The target was an SGNH hydrolase-type esterase domain-containing protein from Neognathae, possibly a single domain of it. The binder was an antibody Fv, numbered sequentially along each chain.

Target sequence: MRMEMKIDAVSCPELATHPHALGLPQQRKKRKVIVVGDSFLRGTEGPICRPDPSHREVSCLPGARIKDIQKNLPTLVRPSDYYPLLVFQVGGDEVATSSPRAMKRDFRALGRLVKGSGAQVVFSSIPPLAGIEEGINRKSQQINSWLRGWCNRQNFGFLDHGMIYRTPGLLATGGASLTQSGRRILGQELAGLIERALN

Starting binder: VH: EVQLQQSGAELVKPGASVKLSCTASGFAFEFEHMHWVKQRPEQGLEWIGRINVQYGETKYDPKFQGKATITADTSSNTAYLQLSSLTSEDTAVYYCARIHGPDYWGQGTTLTVSS VL: DIVLTQSQKFMSTSVGDRVSVTCKASQNVEDELAWYQQKPGQSPKALIYSAKFRASGVPDRFTGSGSGTDFTLTISNVQSEDLAEYFCQQTLGGPGTFGGGTKLEIK

Backbone model:
Amino acid sequence: MRMEMKIDAVSCPELATHPHALGLPQQRKKRKVIVVGDSFLRGTEGPICRPDPSHREVSCLPGARIKDIQKNLPTLVRPSDYYPLLVFQVGGDEVATSSPRAMKRDFRALGRLVKGSGAQVVFSSIPPLAGIEEGINRKSQQINSWLRGWCNRQNFGFLDHGMIYRTPGLLATGGASLTQSGRRILGQELAGLIERALN
Amino acid sequence: EVQLQQSGAELVKPGASVKLSCTASGFAFEFEHMHWVKQRPEQGLEWIGRINVQYGETKYDPKFQGKATITADTSSNTAYLQLSSLTSEDTAVYYCARIHGPDYWGQGTTLTVSS
Amino acid sequence: DIVLTQSQKFMSTSVGDRVSVTCKASQNVEDELAWYQQKPGQSPKALIYSAKFRASGVPDRFTGSGSGTDFTLTISNVQSEDLAEYFCQQTLGGPGTFGGGTKLEIK
Repeated sequence: MRMEMKIDAVSCPELATHPHALGLPQQRKKRKVIVVGDSFLRGTEGPICRPDPSHREVSCLPGARIKDIQKNLPTLVRPSDYYPLLVFQVGGDEVATSSPRAMKRDFRALGRLVKGSGAQVVFSSIPPLAGIEEGINRKSQQINSWLRGWCNRQNFGFLDHGMIYRTPGLLATGGASLTQSGRRILGQELAGLIERALN
Repeated sequence: EVQLQQSGAELVKPGASVKLSCTASGFAFEFEHMHWVKQRPEQGLEWIGRINVQYGETKYDPKFQGKATITADTSSNTAYLQLSSLTSEDTAVYYCARIHGPDYWGQGTTLTVSS
Repeated sequence: DIVLTQSQKFMSTSVGDRVSVTCKASQNVEDELAWYQQKPGQSPKALIYSAKFRASGVPDRFTGSGSGTDFTLTISNVQSEDLAEYFCQQTLGGPGTFGGGTKLEIK
């Protein structure tokens, strides 16, 4: 029996949005936005989804490896979605335990799948973090350098987070994850990217 | 809806320069790679080059080095192809395209270089 | 420079047939090869990415195969609307050069 990853996927709630008025044109040919990633996305759904909850979705899969994201992708991108914008924030949970070679292989496999998906695709860098082992940050930077070049070759967009998350106060004690403040900043950064991409 | 709208047909003299435009709508232009392709009558497709819009980085086929210049303007969502020192060999239809992923092609711009 | 050769300039077939269009690269391009269809009077349209993955909306009768230097686009159960020219394109360093094209005629 294949064991699925434990998934704490959070789609944007259909909060108390008002029903569309009968007979009025509403959101014709509006693009779906799907943000997919690992535990780094926890707590980012508010800033990302609030401007348009019915057309924005955040799928947070804590602990997911790149290949786990690939396995789950067909359930996240639906054929009925109009020209989705697909934003990946992946690799952050995996980087401590996986080799760069394995991660690059898995990114390439994910890329081949998404080229046929009908989506516009953007990958985000794996942010280097304050307070973690520098060997892990060096691996993240190695992968990010490759990822930028790979996205350029594959005609994918690339969002470089830079070094902002090396700022103290954005990492939880122990250095393995973002604080609530760090996740808020990430959510704002991704929301800004989406706003620029849709306008 | 996704559209790539190209500028209208051009009739130019040999030795002149021309700048063709391609205006994008319905997708995130900043994060795209925009391609230019030449097609002469009864001939195949010739890839000219592309621009990574986000970084302004270009790549060209060697035979178009020095002939073509590709630029992009994110404020107007427009990609440009400038062709210099025009000759009769530059008479063709020129396409802009977003390639790989859902591909979208402009309608083509006919350039005629007439002595 | 990578040169793509489509050895058949013209091919003729009948509705219901199976036809294969070939593309040979001058050096190893891994799986970085795409196939395009251009119907008369139309802009090109992508059929296959990364050697074997169908683009969205492309019928199952179109299949791609191969890796390295030898690639094939196979059209099963050919339909009259498949009258077109077919191009391969190498994508190893991002989209790059095209093959010379193969015109498919339907009897």

The target site spanned helical residues (including R112, K115, R148, N152, R196 and A197), strand residues (including Q120, V122 and F158) and loops (including Y83, N155 and N199). All structures and binding effects were computed, not measured. Each mutant was built on and compared with the best design so far, called the reference. This was initially the starting binder, which had no reliably modelled pose.

## Mutant 1

For light-chain Y49->R, predicted binding to the target was lower. Replacing this framework aromatic with a flexible cation left the pose unresolved, so no contact explained the decline.

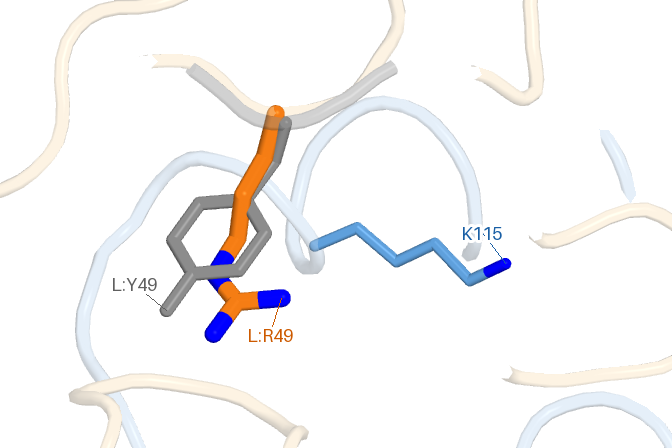
Light-chain Y49->R near target K115, with the old binder overlaid on the new pose (old side chain gray, new orange, target residues blue). These views use one predicted model apiece and draw its polar contacts as dashes; the text counts only contacts that most of the models share.

## Mutant 2

Heavy-chain F27->Y + H35->T was likely a setback. These CDR-H1 substitutions added a hydroxyl to one ring and replaced another with a small polar group. The pose remained uncertain, and their effects could not be separated.

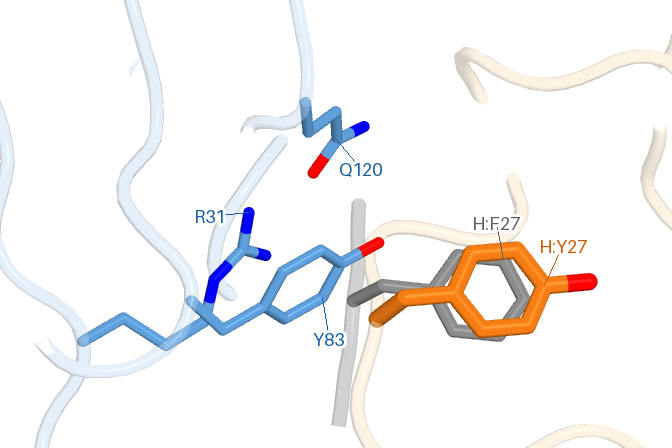
Heavy-chain F27->Y with target R31, Y83 and Q120.

## Mutant 3

Heavy-chain G101->R + light-chain F53->M likely gave a poorer binder than the reference. CDR-H3 traded a flexible glycine for a bulky cation, and CDR-L2 lost a ring. No dependable pose emerged to suggest a cause.

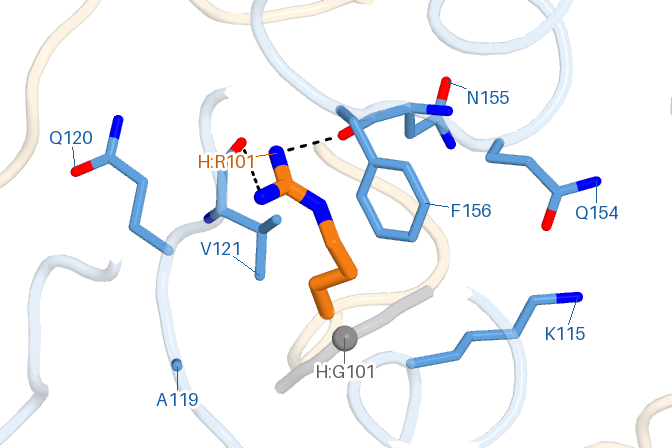
Heavy-chain G101->R with target K115, Q120, N155 and F156.

## Mutant 4

For heavy-chain N52->L + light-chain E32->R, predicted binding fell. The first removed a CDR-H2 amide and the second reversed a CDR-L1 charge. Added positive charge might suit this basic site poorly, but the pose was too uncertain to tell.

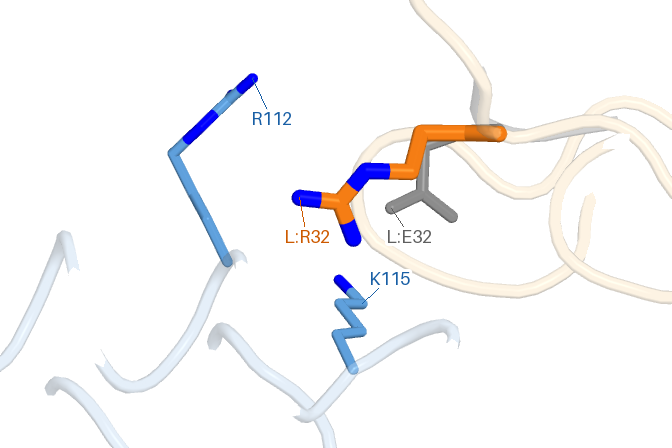
Light-chain E32->R near target R112 and K115, with the old binder overlaid on the new pose.

## Mutant 5

Light-chain Y49->W was likely a wash. The larger framework ring grazed target K115, whereas the tyrosine had no assignable contacts. An aromatic replacement thus appeared better tolerated than arginine, although it was not retained.

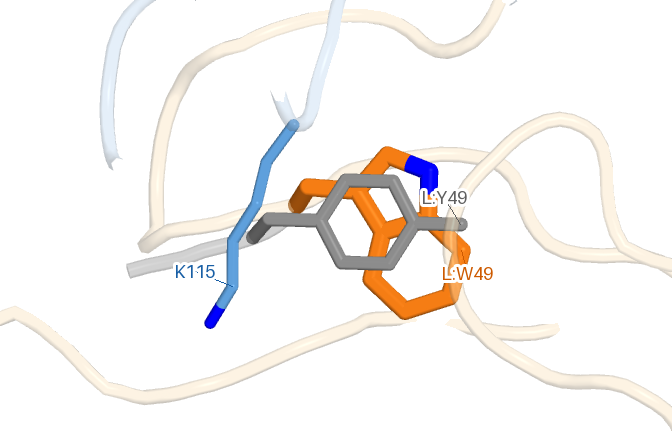
Light-chain Y49->W with target K115.

## Mutant 6

Light-chain Y49->M likely yielded a weaker binder than the reference. The pose was undefined both before and after. Together with the arginine and tryptophan results, this suggested that the position preferred a ring to a flexible chain.

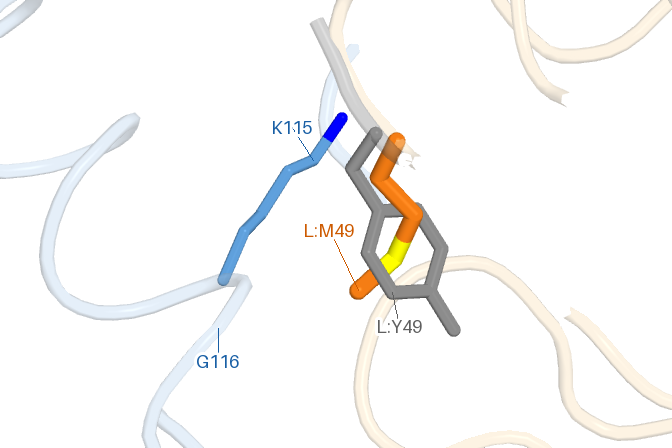
Light-chain Y49->M with target K115 and G116.

## Mutant 7

For heavy-chain H100->I, predicted binding was much higher. A defined pose appeared, with the CDR-H3 isoleucine resting against target K115, N155 and F156. A branched hydrocarbon plausibly suited the lysine's aliphatic stem and the neighboring nonpolar surface better than a polar imidazole. This mutant became the reference.

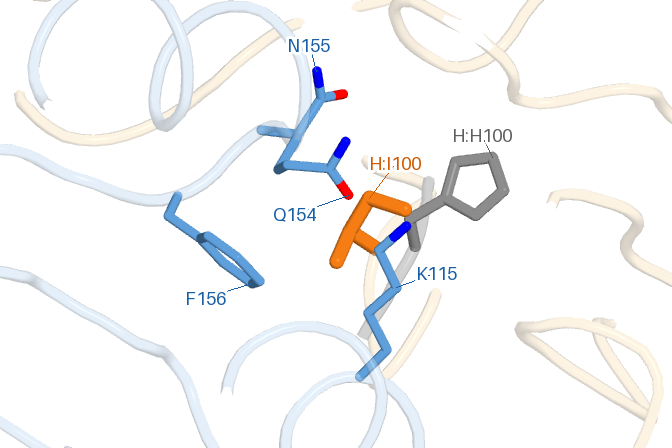
Heavy-chain H100->I with target K115, Q154, N155 and F156.

## Mutant 8

Heavy-chain P102->N + light-chain F53->W was likely a major setback. In the reference, the CDR-H3 proline lay against target Y83 and G118, while the CDR-L2 phenylalanine only brushed target R112. The mutant lost its defined pose. Removing the proline may have loosened the loop, but the bulkier tryptophan could also have contributed.

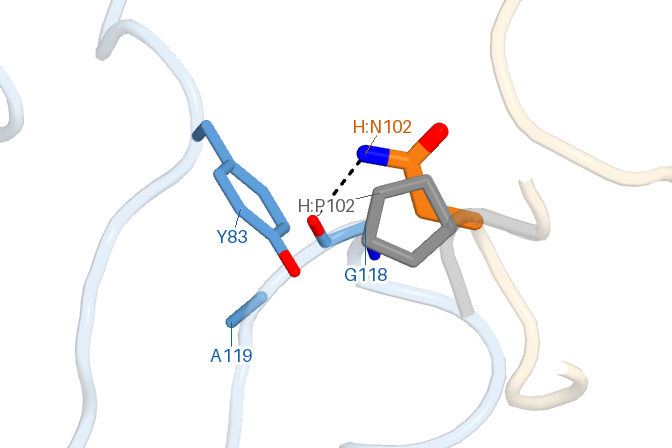
Heavy-chain P102->N with target Y83, G118 and A119.

## Mutant 9

Heavy-chain A28->N + light-chain F53->Y likely gave a better binder than the reference. In CDR-H1, the asparagine preserved alanine's packing and backbone hydrogen bond with target A197. It also reached target R196 and N199, hydrogen bonding to the N199 backbone. The CDR-L2 ring still only skimmed target R112, and heavy-chain E32 gained packing against target Q120.

The new contacts pointed to the asparagine, although neither substitution was tested alone. Both were carried forward.

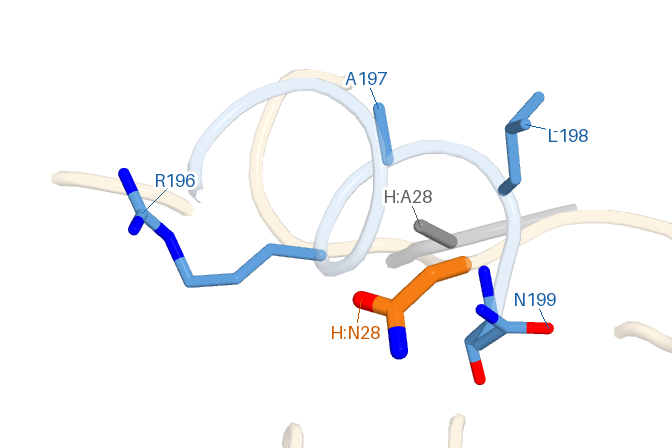
Heavy-chain A28->N with target R196, A197 and N199.

## Mutant 10

For heavy-chain F31->Y + I100->H, predicted binding was lower. The CDR-H1 phenylalanine had nestled among target V122, G157, L193, R196 and A197. Tyrosine kept L193 and A197 and hydrogen bonded to R196, but lost V122 and G157. The restored CDR-H3 histidine maintained packing with target K115, hydrogen bonded to it and touched target N155. Light-chain S56 also gained a backbone hydrogen bond with target G116.

Extra hydrogen bonds therefore did not ensure improvement. Both positions may have preferred nonpolar groups, consistent with mutant 7, although the tyrosine's own effect was not isolated.

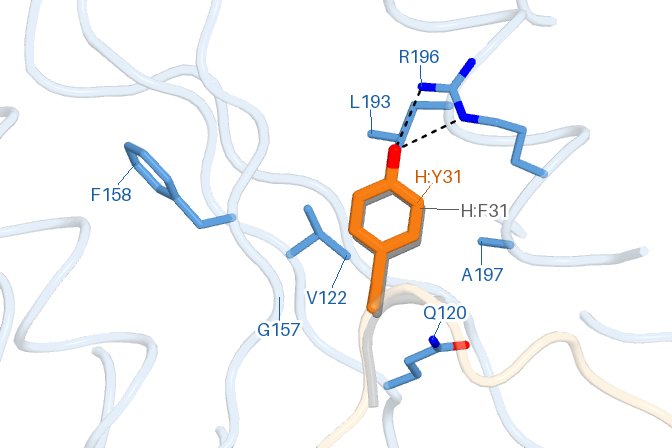
Heavy-chain F31->Y with target V122, G157, L193, R196 and A197.

## Mutant 11

Light-chain G93->D was likely neutral. Like the glycine, the CDR-L3 aspartate made only glancing contact with target R153 and formed no salt bridge. Neighboring light-chain G94 lost its backbone hydrogen bond with that arginine. The substitution was not kept.

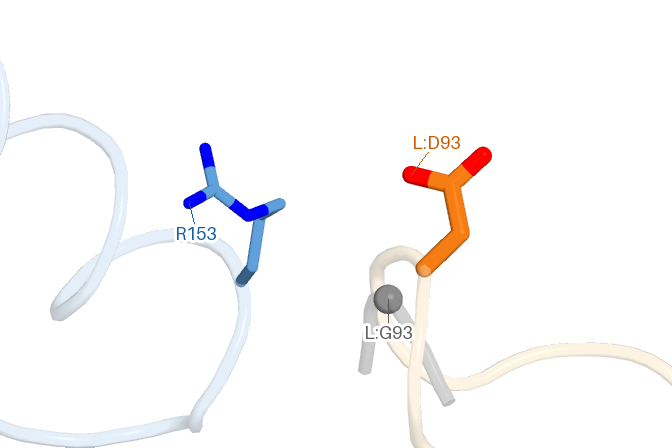
Light-chain G93->D with target R153.

## Mutant 12

Heavy-chain F29->L likely produced a stronger binder than the reference. Neither side chain at this CDR-H1 position contacted the target consistently. Elsewhere, heavy-chain N28 and Y55 gained hydrogen bonds to the backbones of target R196 and F158, respectively, and heavy-chain R98 gained packing against target Y83. The smaller leucine may have acted indirectly, letting the loops settle differently. This mutant became the reference.

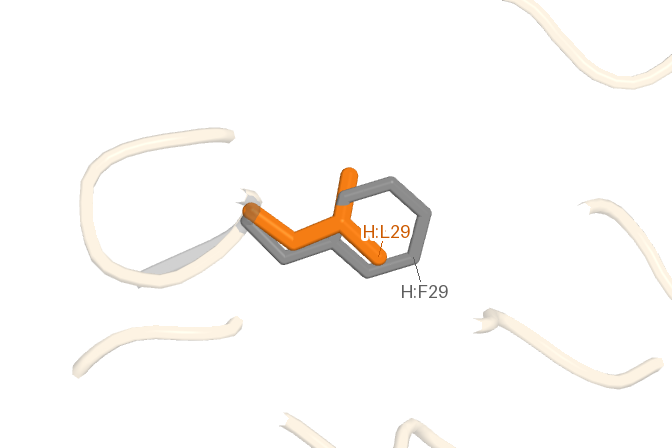
Heavy-chain F29->L, with no target residue close enough to be drawn.

## Mutant 13

For heavy-chain R98->L, predicted binding held steady. The CDR-H3 arginine had hydrogen bonded to target Y83 and lain against it, whereas leucine scarcely reached it. Heavy-chain N28 and E32 lost hydrogen bonds to target R196 and Q120, respectively, and heavy-chain I100 lost target F156. These losses did not explain the unchanged outcome, and the reference stayed.

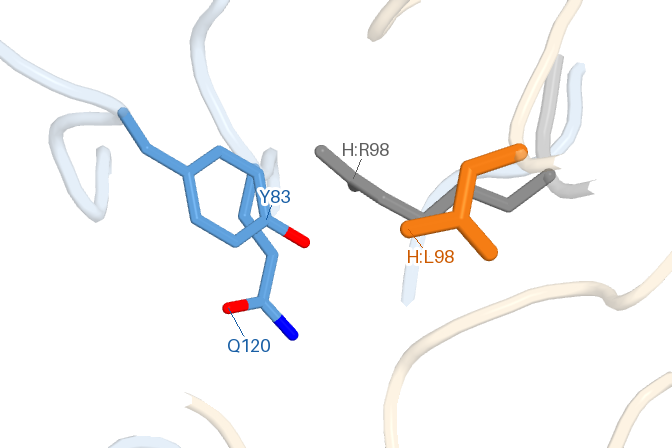
Heavy-chain R98->L with target Y83 and Q120.

## Mutant 14

Heavy-chain F27->L was likely a step backward. Both CDR-H1 side chains contacted target Y83, but heavy-chain N28 lost its backbone hydrogen bond with target A197. The heavy-chain E1 backbone gained one to target Y82. Phenylalanine's particular shape may have helped hold the adjacent asparagine in place.

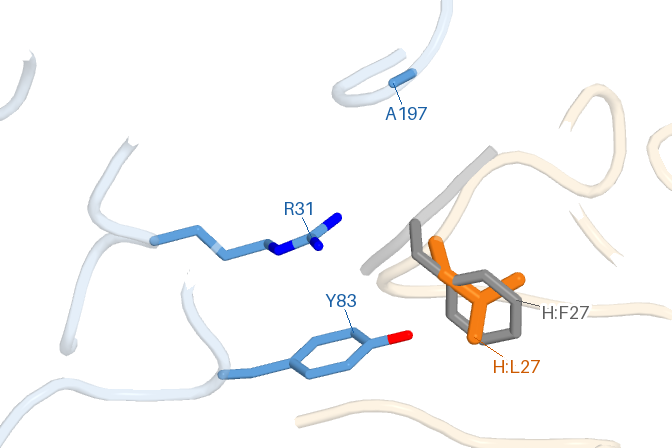
Heavy-chain F27->L with target R31, Y83 and A197.

## Mutant 15

Heavy-chain N52->V likely left the binder on par with the reference. In CDR-H2, a hydrogen bond to target N152 gave way to packing against it. Heavy-chain H33 gained hydrogen bonds to target N155 and the F156 backbone, while the contacts acquired in mutant 12 disappeared. Gains and losses may have balanced, and the asparagine was retained.

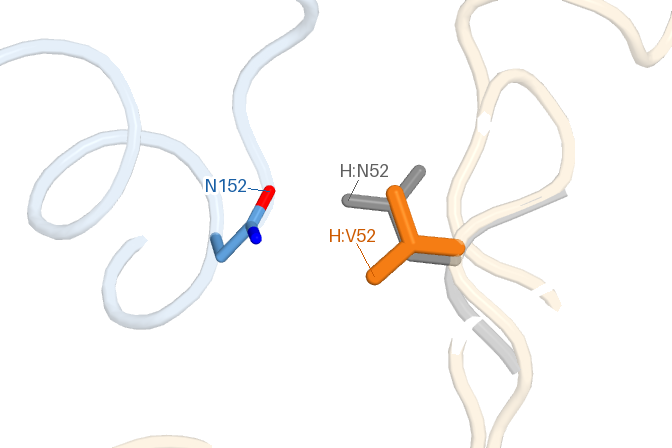
Heavy-chain N52->V with target N152.

## Mutant 16

For heavy-chain N28->D + light-chain Y49->F, predicted binding was much lower. The CDR-H1 aspartate kept the backbone hydrogen bond with target A197 and packing against A197 and N199. It lost packing with target R196 and the hydrogen bonds to the R196 and N199 backbones. The framework phenylalanine kept target K115 but lost G116, while heavy-chain F31 gained target G157.

Unlike asparagine, an aspartate side chain cannot donate hydrogen bonds to backbone carbonyls, which offered a plausible explanation. Loss of the tyrosine hydroxyl could also have mattered.

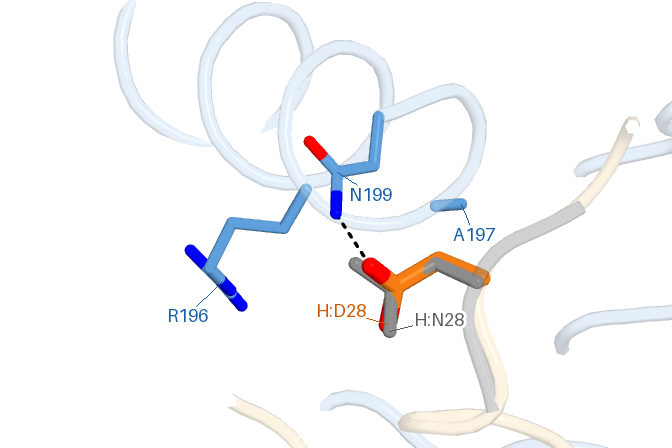
Heavy-chain N28->D with target R196, A197 and N199.

## Final design and target preferences

The best design was mutant 12, carrying heavy-chain A28->N + F29->L + H100->I and light-chain F53->Y. Its interface was modelled with confidence, and its predicted binding far exceeded that of the starting binder.

Final binder: VH: EVQLQQSGAELVKPGASVKLSCTASGFNLEFEHMHWVKQRPEQGLEWIGRINVQYGETKYDPKFQGKATITADTSSNTAYLQLSSLTSEDTAVYYCARIIGPDYWGQGTTLTVSS VL: DIVLTQSQKFMSTSVGDRVSVTCKASQNVEDELAWYQQKPGQSPKALIYSAKYRASGVPDRFTGSGSGTDFTLTISNVQSEDLAEYFCQQTLGGPGTFGGGTKLEIK

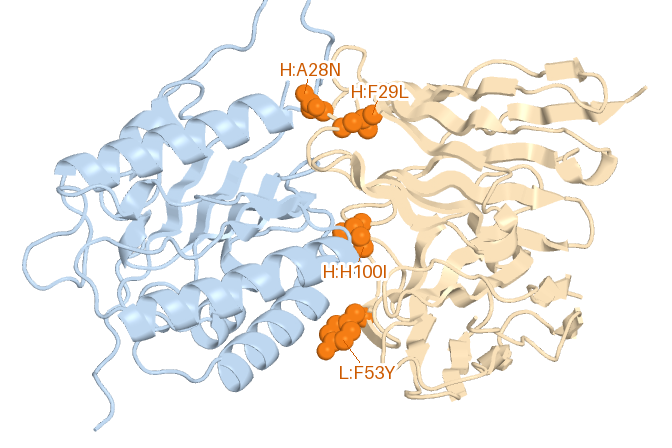
The final complex, with the target pale blue, the binder pale orange and side chains differing from the start as orange spheres.

The predictions favored a nonpolar core. Its best-supported element was heavy-chain I100, against target K115, N155 and F156. Heavy-chain F31 covered target V122, L193 and A197, while heavy-chain F27 and P102 met target Y83. CDR-H1 fared best with a neutral amide at 28, bonding to the target backbone around R196 and N199, and with leucine beside it at 29. Light-chain 49 favored tyrosine and tolerated tryptophan.

Binder acids formed modelled salt bridges with the target's basic residues: heavy-chain E30 with R196, heavy-chain E57 with R148, light-chain D31 with R112 and light-chain E32 with K115. None was tested alone, and adding an acid at light-chain 93 brought no predicted benefit. Heavy-chain 52 and 98 tolerated valine and leucine, respectively.

The predictions disfavored histidine at heavy-chain 100, leucine at heavy-chain 27, and arginine or methionine at light-chain 49. On evidence from paired substitutions only, they also argued against aspartate at heavy-chain 28, tyrosine at heavy-chain 31 and replacing heavy-chain P102.